Side-chain changes at a nanobody interface with a bacterial PTS IIB component

The surface covered by the nanobody lay on a bacterial phosphotransferase system (PTS) IIB component of the L-Asc family. It combined the target's N-terminal segment with parts of helices, strands and their connecting loops, and presented lysines, an aspartate, exposed backbone and some hydrophobic side chains.

Target sequence: MAKENMSFIVCCANGAGSSLMMKMTMQKMLDTVGIKPGKVHHCALSEGKTAASQYDVVFCAQNFANMFKDAEKKGTVVIGLRNIMSAREMEDKMKEKGLL

Starting nanobody: DVQLVESGGGLVQPGGSLRLSCAASGFTSSLRAMGWFRQAPGKEREFIGAIRLAIGLPYYAVSEKGRFTISRDNSKNTLYLQMNSLRPEDTAVYYCAASDRYGPMKSAEEANYWGQGTLVTVSS

Predicted starting complex, target first:
């Protein structure tokens, strides 16, 4: 139940192209670890700031993680990445947060 | 078509502890959040906390100061509320609630399913 229904949002400062690449990288990681997500979305940081609480997990660049404090208070897990194109880092940080 | 049944309420002395249970049955695979509210006599229903079922991470009302802990047992479709250091002002009917929508459950309007409630009385 839980792992097959987890929802994700990916947010990037550089617009739709880079957030799409982050999402594709995340989906590769999810396939590798055997998670079938529910809702998945990619967007710019401004949209993500207000939308993130609608998702279980947010990925963003580490220096922007503080933008998601309100979502965190509503139970969203915020994962900041040093390398937004690293599936390995996404997996490692999912483990650190207890999601794997 | 989800049913929620609370249990574990009763009379407890100030400073005591009590654990409430909420058993969920029916189409529970659609649920995304479960949580606890309470309603004291003459007051509005108040959010206590909830858990995002997909990730198992609880979150609490801003006013909550760490006396209450939410946990779950997925094998039994059961949500728990552990209440410690109880005070007379904690006297209320405690409600289990659940949502099948994306997003957090932090207000009564966001809940799709409600239990009947269990009374907790804190008194000497």

All structures were computed, and every statement about binding reflects a prediction rather than a measurement. Residues are numbered sequentially along each chain, without an antibody numbering scheme. Each variant was made from, and compared with, the best design up to that point, called the parent.

1. The change R32Y, in CDR1, replaced an arginine that formed a salt bridge with target D56 and a hydrogen bond to the backbone of target N5. Predicted binding was about the same, and the parent was kept. The tyrosine rested against target E4, while binder Y102 left target S7 and engaged target Q54. These new contacts may have offset the lost ones.

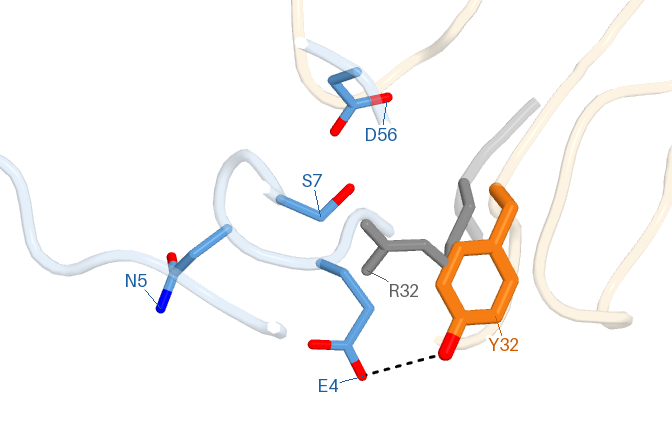
R32Y beside target E4, N5, S7 and D56, with the old side chain in gray, the new one in orange and target residues in blue. Here and below, any dashes link polar atoms that lie close in one sampled model; some don't hold up in repeat predictions, and the text doesn't count them.

2. In CDR2, I55Y put an aromatic ring in place of an isoleucine that lay against target M6, D56 and L99. The variant was predicted to bind far more weakly and was set aside. No reliable bound arrangement emerged, so its contacts were unknown, although tyrosine may have been too large for the site.

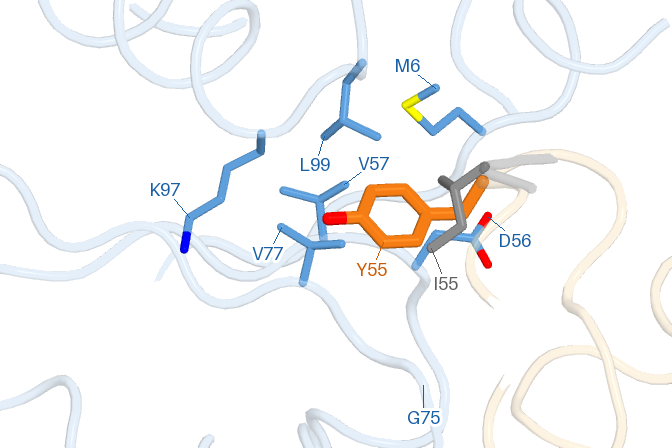
I55Y superimposed on the parent's pose, near target M6, D56, V77 and L99.

3. The changes L53V, I55V and Y59W in CDR2 came together with Y102K in CDR3. In the parent, L53 grazed target M1, I55 met target M6, D56 and L99, and Y59 covered target K74 and G75. Binder Y102 lay against target S7 and K39, hydrogen bonding to the latter's backbone. Predicted binding was much weaker, and the set was dropped. The variant could not be placed with confidence, and no single change could be blamed.

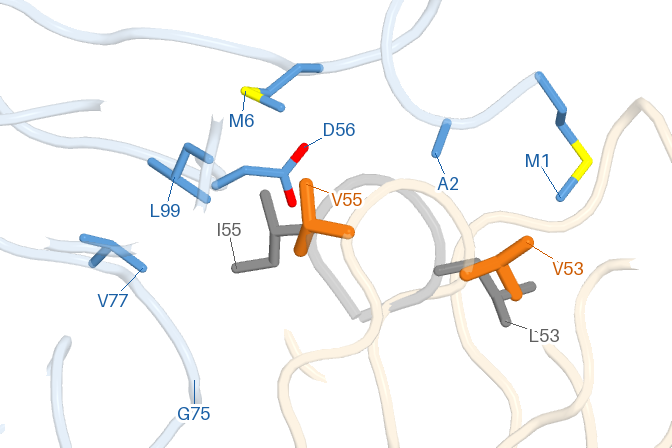
I55V and L53V superimposed on the parent's pose, near target M1, M6, D56 and L99.

4. G103Y added a large side chain to a CDR3 glycine that only brushed target S53 and Q54. The parent was retained, as the variant was predicted to bind far more weakly. No dependable complex was obtained. A rigid ring may have crowded the target helix or disturbed the shape of the binder loop.

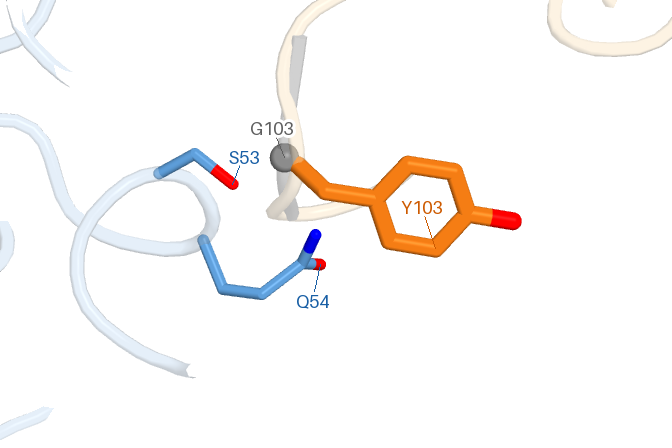
G103Y superimposed on the parent's pose, beside target S53 and Q54.

5. K106D reversed the charge of a CDR3 lysine that lay against target K74. This variant was predicted to bind more tightly and became the parent. The aspartate formed a salt bridge with that same target lysine. The gain plausibly came from removing a repulsion between positive charges, from the new attraction, or from both.

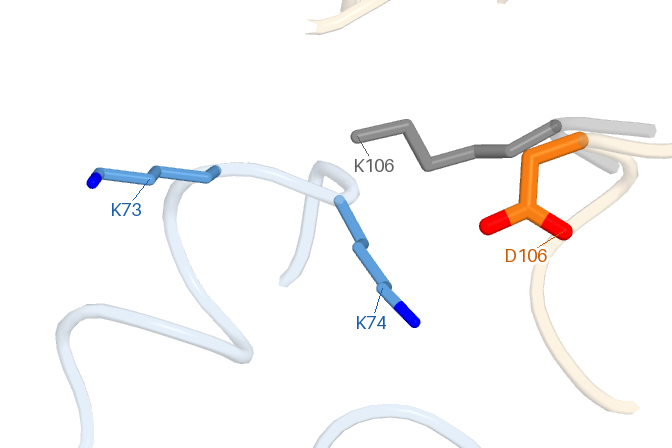
K106D beside target K73 and K74.

6. I55M exchanged the branched CDR2 isoleucine, then touching target M6 and L99, for a longer, more flexible hydrophobic residue. Weaker binding was predicted, and isoleucine stayed. Methionine reached target D56, V77 and L99 but no longer met target M6, suggesting that shape mattered here as well as hydrophobicity.

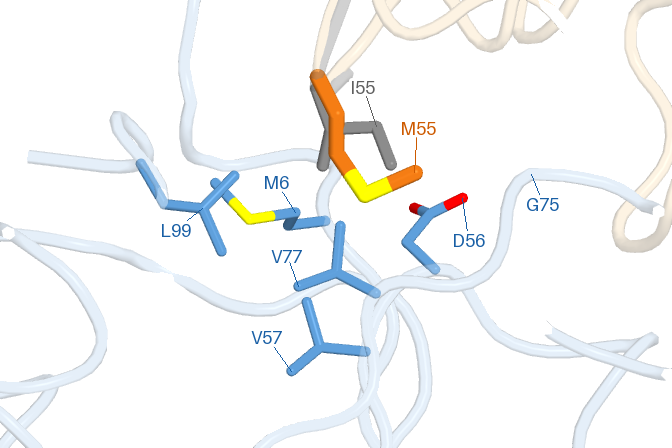
I55M among target M6, D56, V77 and L99.

7. R32N, R52K, A54S and D106T altered all three CDRs. Binder R52 had formed a salt bridge with target D56 and hydrogen bonds to target T76 and the backbone of target S53, Y55, K74 and G75. Binder R32 had bonded to the backbone of target N5, A54 had touched target M6, and D106 had paired with target K74. The combination was predicted to bind far more weakly and was discarded. Lysine kept the salt bridge and touched target G75, but of the backbone bonds retained only that to target Y55. The asparagine met target K3, the serine bonded to target D56, and the threonine touched target K74 without a charge pair. The reduced network at binder position 52 was a plausible cause, though it could not be separated from the other changes.

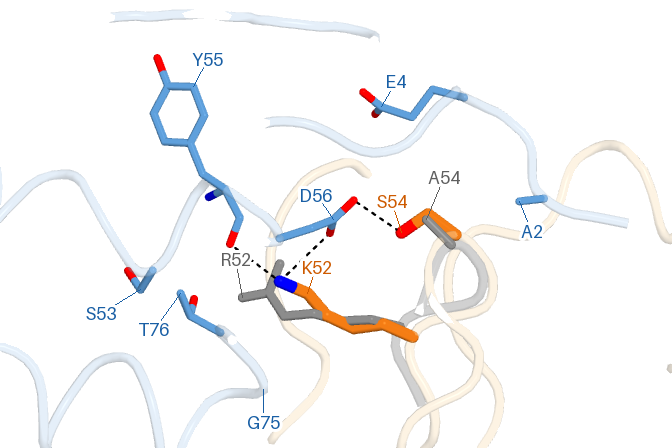
R52K and A54S with target S53, Y55, D56, G75 and T76.

8. A54R placed a long, charged side chain where a CDR2 alanine touched target M6. The prediction hardly moved, and the change was not adopted. Arginine made only glancing contact with target residues K3 to M6 and with target D56, so it seemed to be accommodated without finding a firm partner.

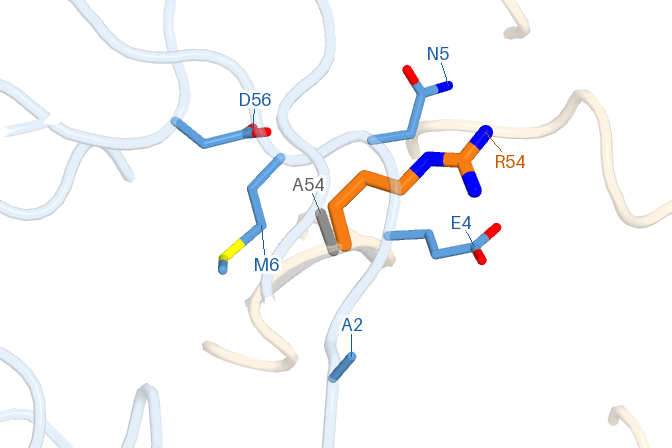
A54R near target E4, N5, M6 and D56.

9. L57V shortened a CDR2 leucine in marginal contact with target G75 and V77. Tighter binding was predicted, and the variant, which also carried K106D, became the parent. Valine settled against target G75. Glycine leaves its backbone exposed, and the compact valine probably fitted that surface better than leucine had.

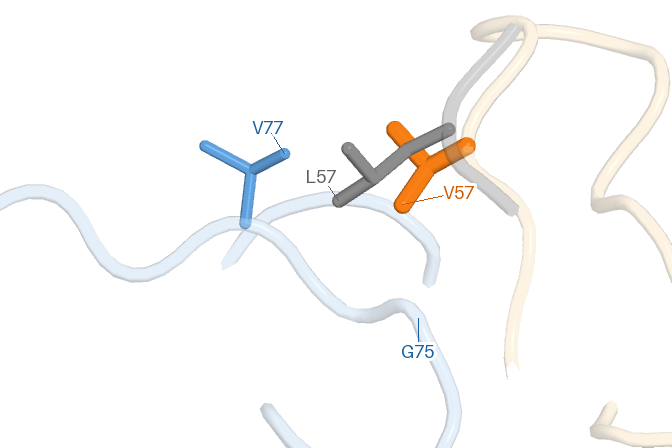
L57V beside target G75 and V77.

10. R52N substituted a short, neutral amide for the CDR2 arginine that linked target D56, T76 and the surrounding backbone. The variant was predicted to bind much more weakly and was not kept. Asparagine hydrogen bonded to target D56 and the backbone of target G75, but the salt bridge and the other bonds were gone. Binder A54 also parted from target M6, and binder G103 lost a backbone bond to target Q54. Asparagine apparently lacked the reach and charge to tie these segments together.

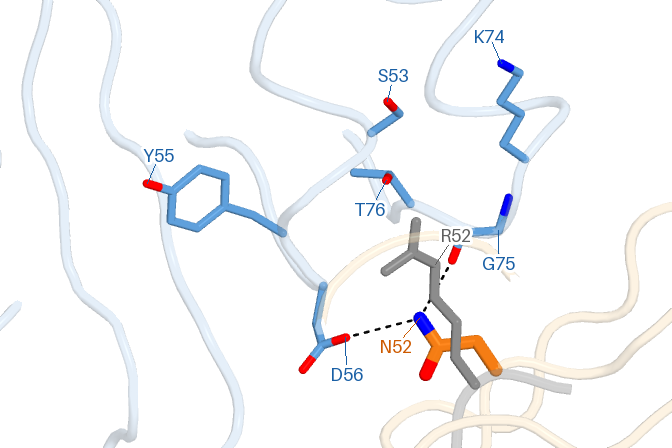
R52N with target S53, Y55, D56, K74, G75 and T76.

11. S99R introduced a positive charge at a CDR3 serine with no persistent target contact. It was predicted to bind about as tightly as the parent, which was retained. Arginine likewise found no partner. Binder M34 and L53 lost contact with target M1, suggesting that the tip of the target chain contributed little.

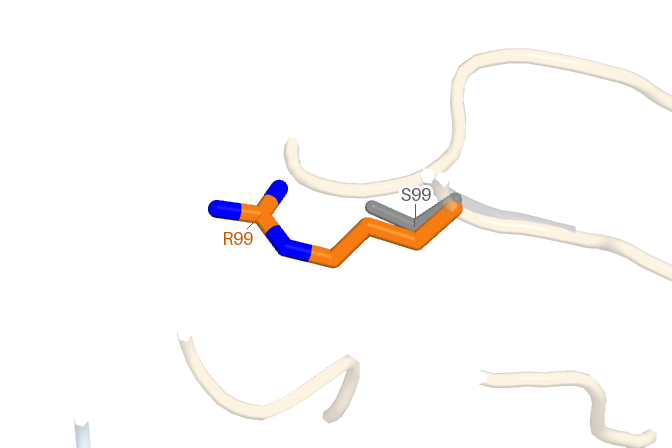
S99R, with no target residue near enough to be drawn.

12. P104T replaced a CDR3 proline nestled against target S53, Q54 and K74. Predicted binding weakened, so proline remained. Threonine still met target S53 and K74 but not Q54. The proline ring probably supplied both a fitting surface and a restraint on the loop.

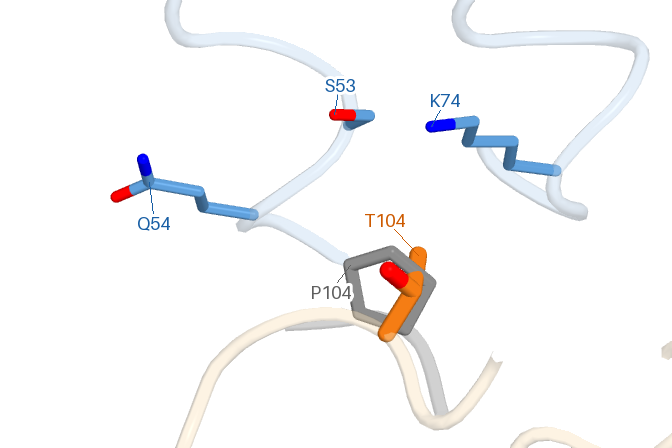
P104T against target S53, Q54 and K74.

13. Y102M removed the CDR3 tyrosine that lay on target S7 and K39 and bonded to the latter's backbone. Little difference in binding was predicted, and the parent stood. Methionine contacted target K39, Q54 and Y55, while binder G103 lost its backbone bond to target Q54. Alternative packing by another sizeable side chain seemed to compensate.

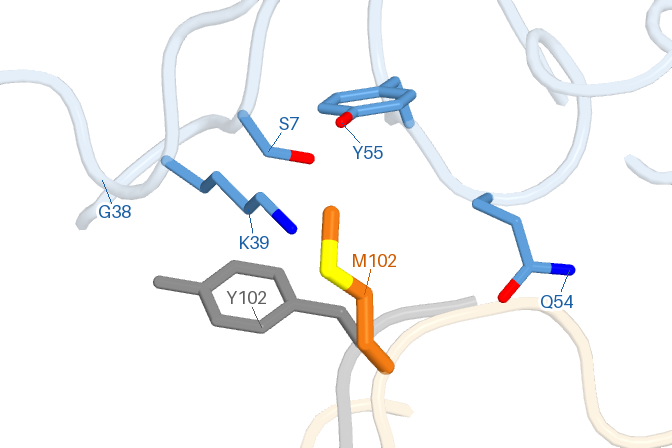
Y102M near target S7, K39, Q54 and Y55.

14. A108V enlarged a CDR3 alanine that had no lasting contact with the target. Predicted binding was essentially unaltered, and alanine was kept. Valine did not engage the target either. Binder Y102 lost its bond to the backbone of target K39, a further sign that this bond was dispensable.

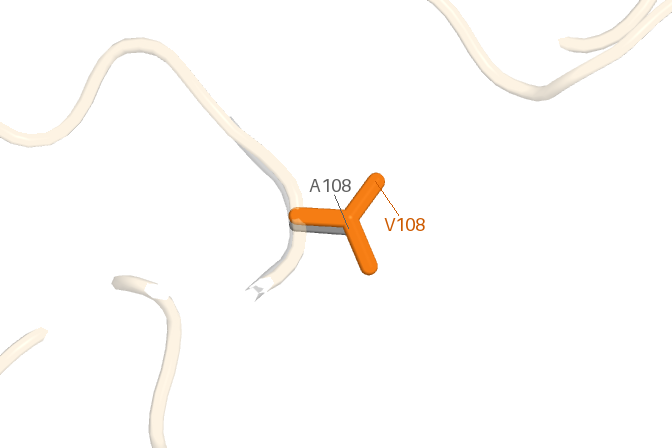
A108V, with no target residue within drawing range.

15. I55Y was made again, now in the parent carrying L57V and K106D, where the isoleucine touched target M6, D56 and L99. It was predicted to bind far more weakly and was rejected. The tyrosine lay on target V77 and L99 and bonded to the backbone of target K97, leaving target M6 and D56. Binder R52 lost its bond to target G75, and binder V57 lost its contact there. The larger ring thus appeared to unsettle its neighbours.

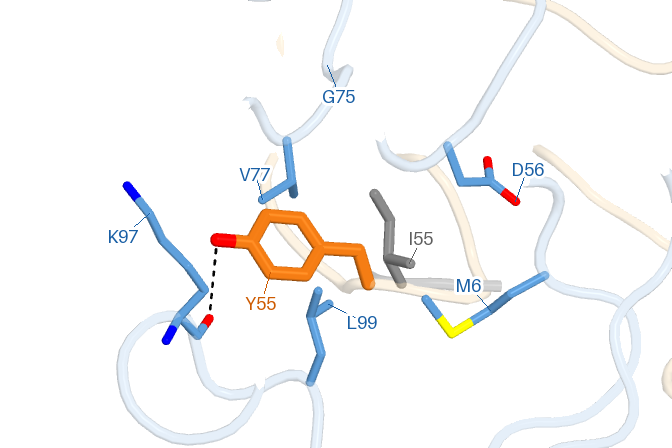
I55Y among target M6, D56, G75, V77, K97 and L99.

16. G103Q gave a flexible polar side chain to the CDR3 glycine, whose backbone was hydrogen bonded to that of target Q54. Comparable binding was predicted, and the parent was unchanged. Glutamine made no stable target contact, so the contacts did not explain why the lost bond cost so little. It may have turned aside more readily than the tyrosine of variant 4, although the parents differed.

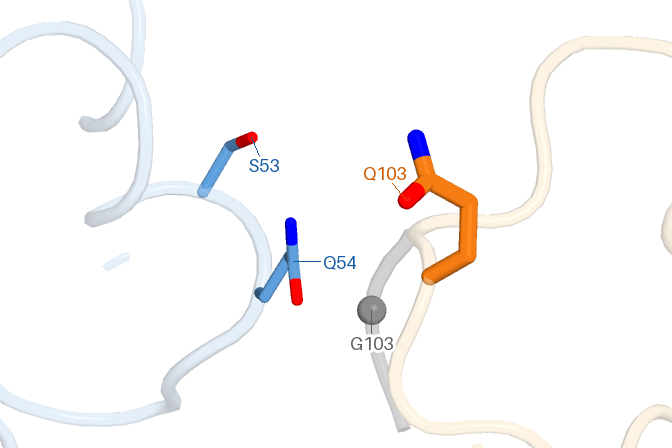
G103Q beside target S53 and Q54.

17. P58A in CDR2 was combined with S99R, D106W and S107E in CDR3. Of the residues replaced, only D106 consistently engaged the target, through its salt bridge with target K74. The variant was predicted to bind more tightly, and all four changes passed into the new parent. Tryptophan lay against target K74, while the other three new residues made no sustained contact. Binder Y102 gained contact with target G38, and binder M34 left target M1. An indole ring can pack well along a lysine side chain, which may have made up for the salt bridge. However, only S99R had been tried alone, with little effect, so the gain could not be assigned to any one change.

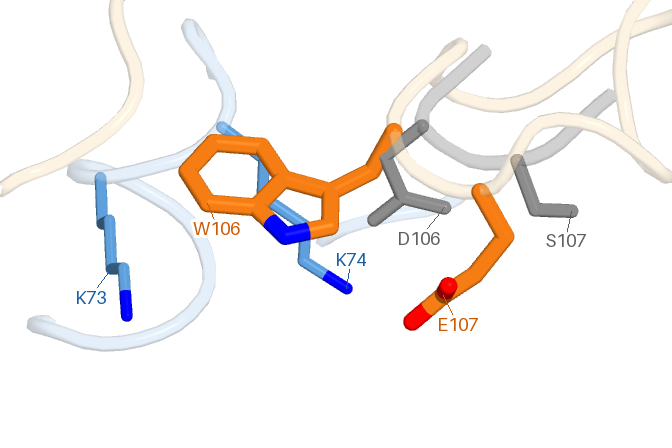
D106W and S107E near target K73 and K74.

18. R52N was repeated in this parent, where the arginine still held target D56, T76 and the nearby backbone. Far weaker binding was predicted, and arginine was retained. Asparagine kept only a hydrogen bond to target D56, and binder A54, Y102 and P104 each lost some packing. Binder R32 gained a salt bridge with target D56, which suggested that pairing this charge from elsewhere could not replace the network.

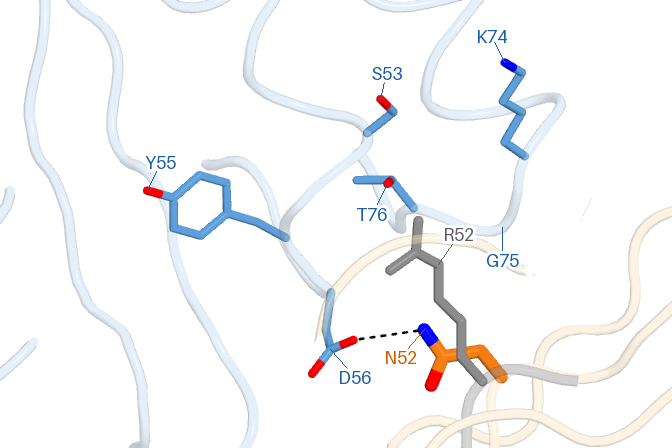
R52N amid target S53, Y55, D56, K74, G75 and T76.

19. R52S put a small hydroxyl side chain in place of the same arginine, with its bonds to target D56, T76 and the adjoining backbone. This variant was predicted to bind much more weakly, leaving the parent in place. No trustworthy bound structure was found. Serine was presumably too short to span the site.

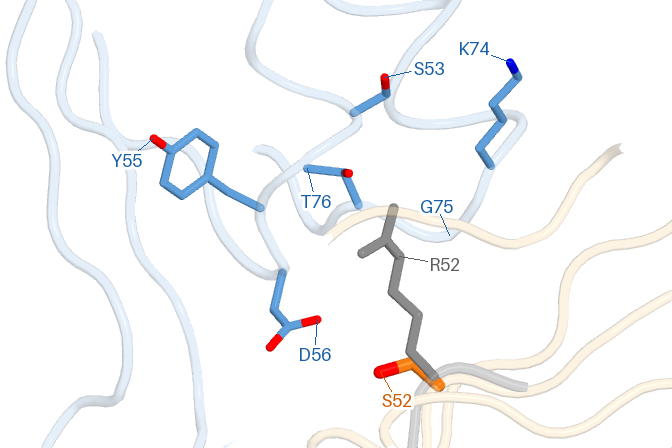
R52S superimposed on the parent's pose, with target S53, Y55, D56, K74, G75 and T76.

The best design overall was variant 17, which was predicted to bind far more tightly than the starting nanobody. It differed from the start by L57V, P58A, S99R, K106W and S107E.

Final sequence: DVQLVESGGGLVQPGGSLRLSCAASGFTSSLRAMGWFRQAPGKEREFIGAIRLAIGVAYYAVSEKGRFTISRDNSKNTLYLQMNSLRPEDTAVYYCAARDRYGPMWEAEEANYWGQGTLVTVSS

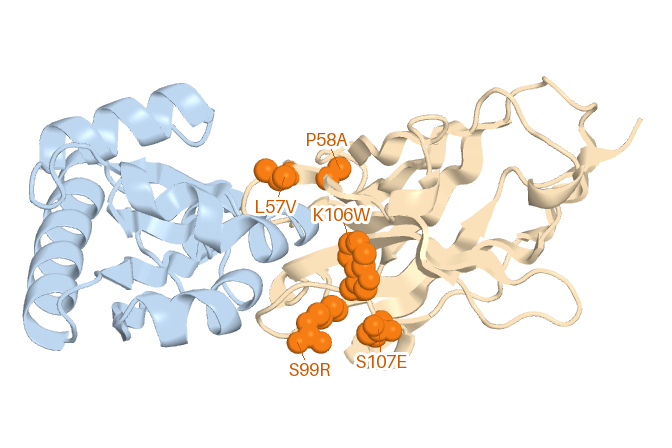
The whole final complex, with the target in pale blue, the binder in pale orange and side chains that differ from the start as orange spheres.

Taken together, the predictions favored an interface carried by CDR2 and CDR3. Its centre was arginine at binder position 52, long enough to pair with target D56 while hydrogen bonding to the backbone around target Y55 and G75. Beside it, they favored compact, branched hydrophobic residues: isoleucine at binder position 55 against target M6 and L99, and valine at binder position 57 against target G75. Binder Y59 also covered target K74 and G75, but was never changed alone.

In CDR3, the predictions favored proline at position 104 and accepted either tyrosine or methionine at 102. Opposite target K74, binder position 106 did better with aspartate than with lysine, and tryptophan served there in the best combination. Single changes at binder positions 32, 54, 99 and 108 made little difference. The choices to avoid, on these predictions, were a shorter residue at binder position 52, tyrosine or methionine at 55, a bulky ring at 103, threonine at 104 and a positive charge at 106.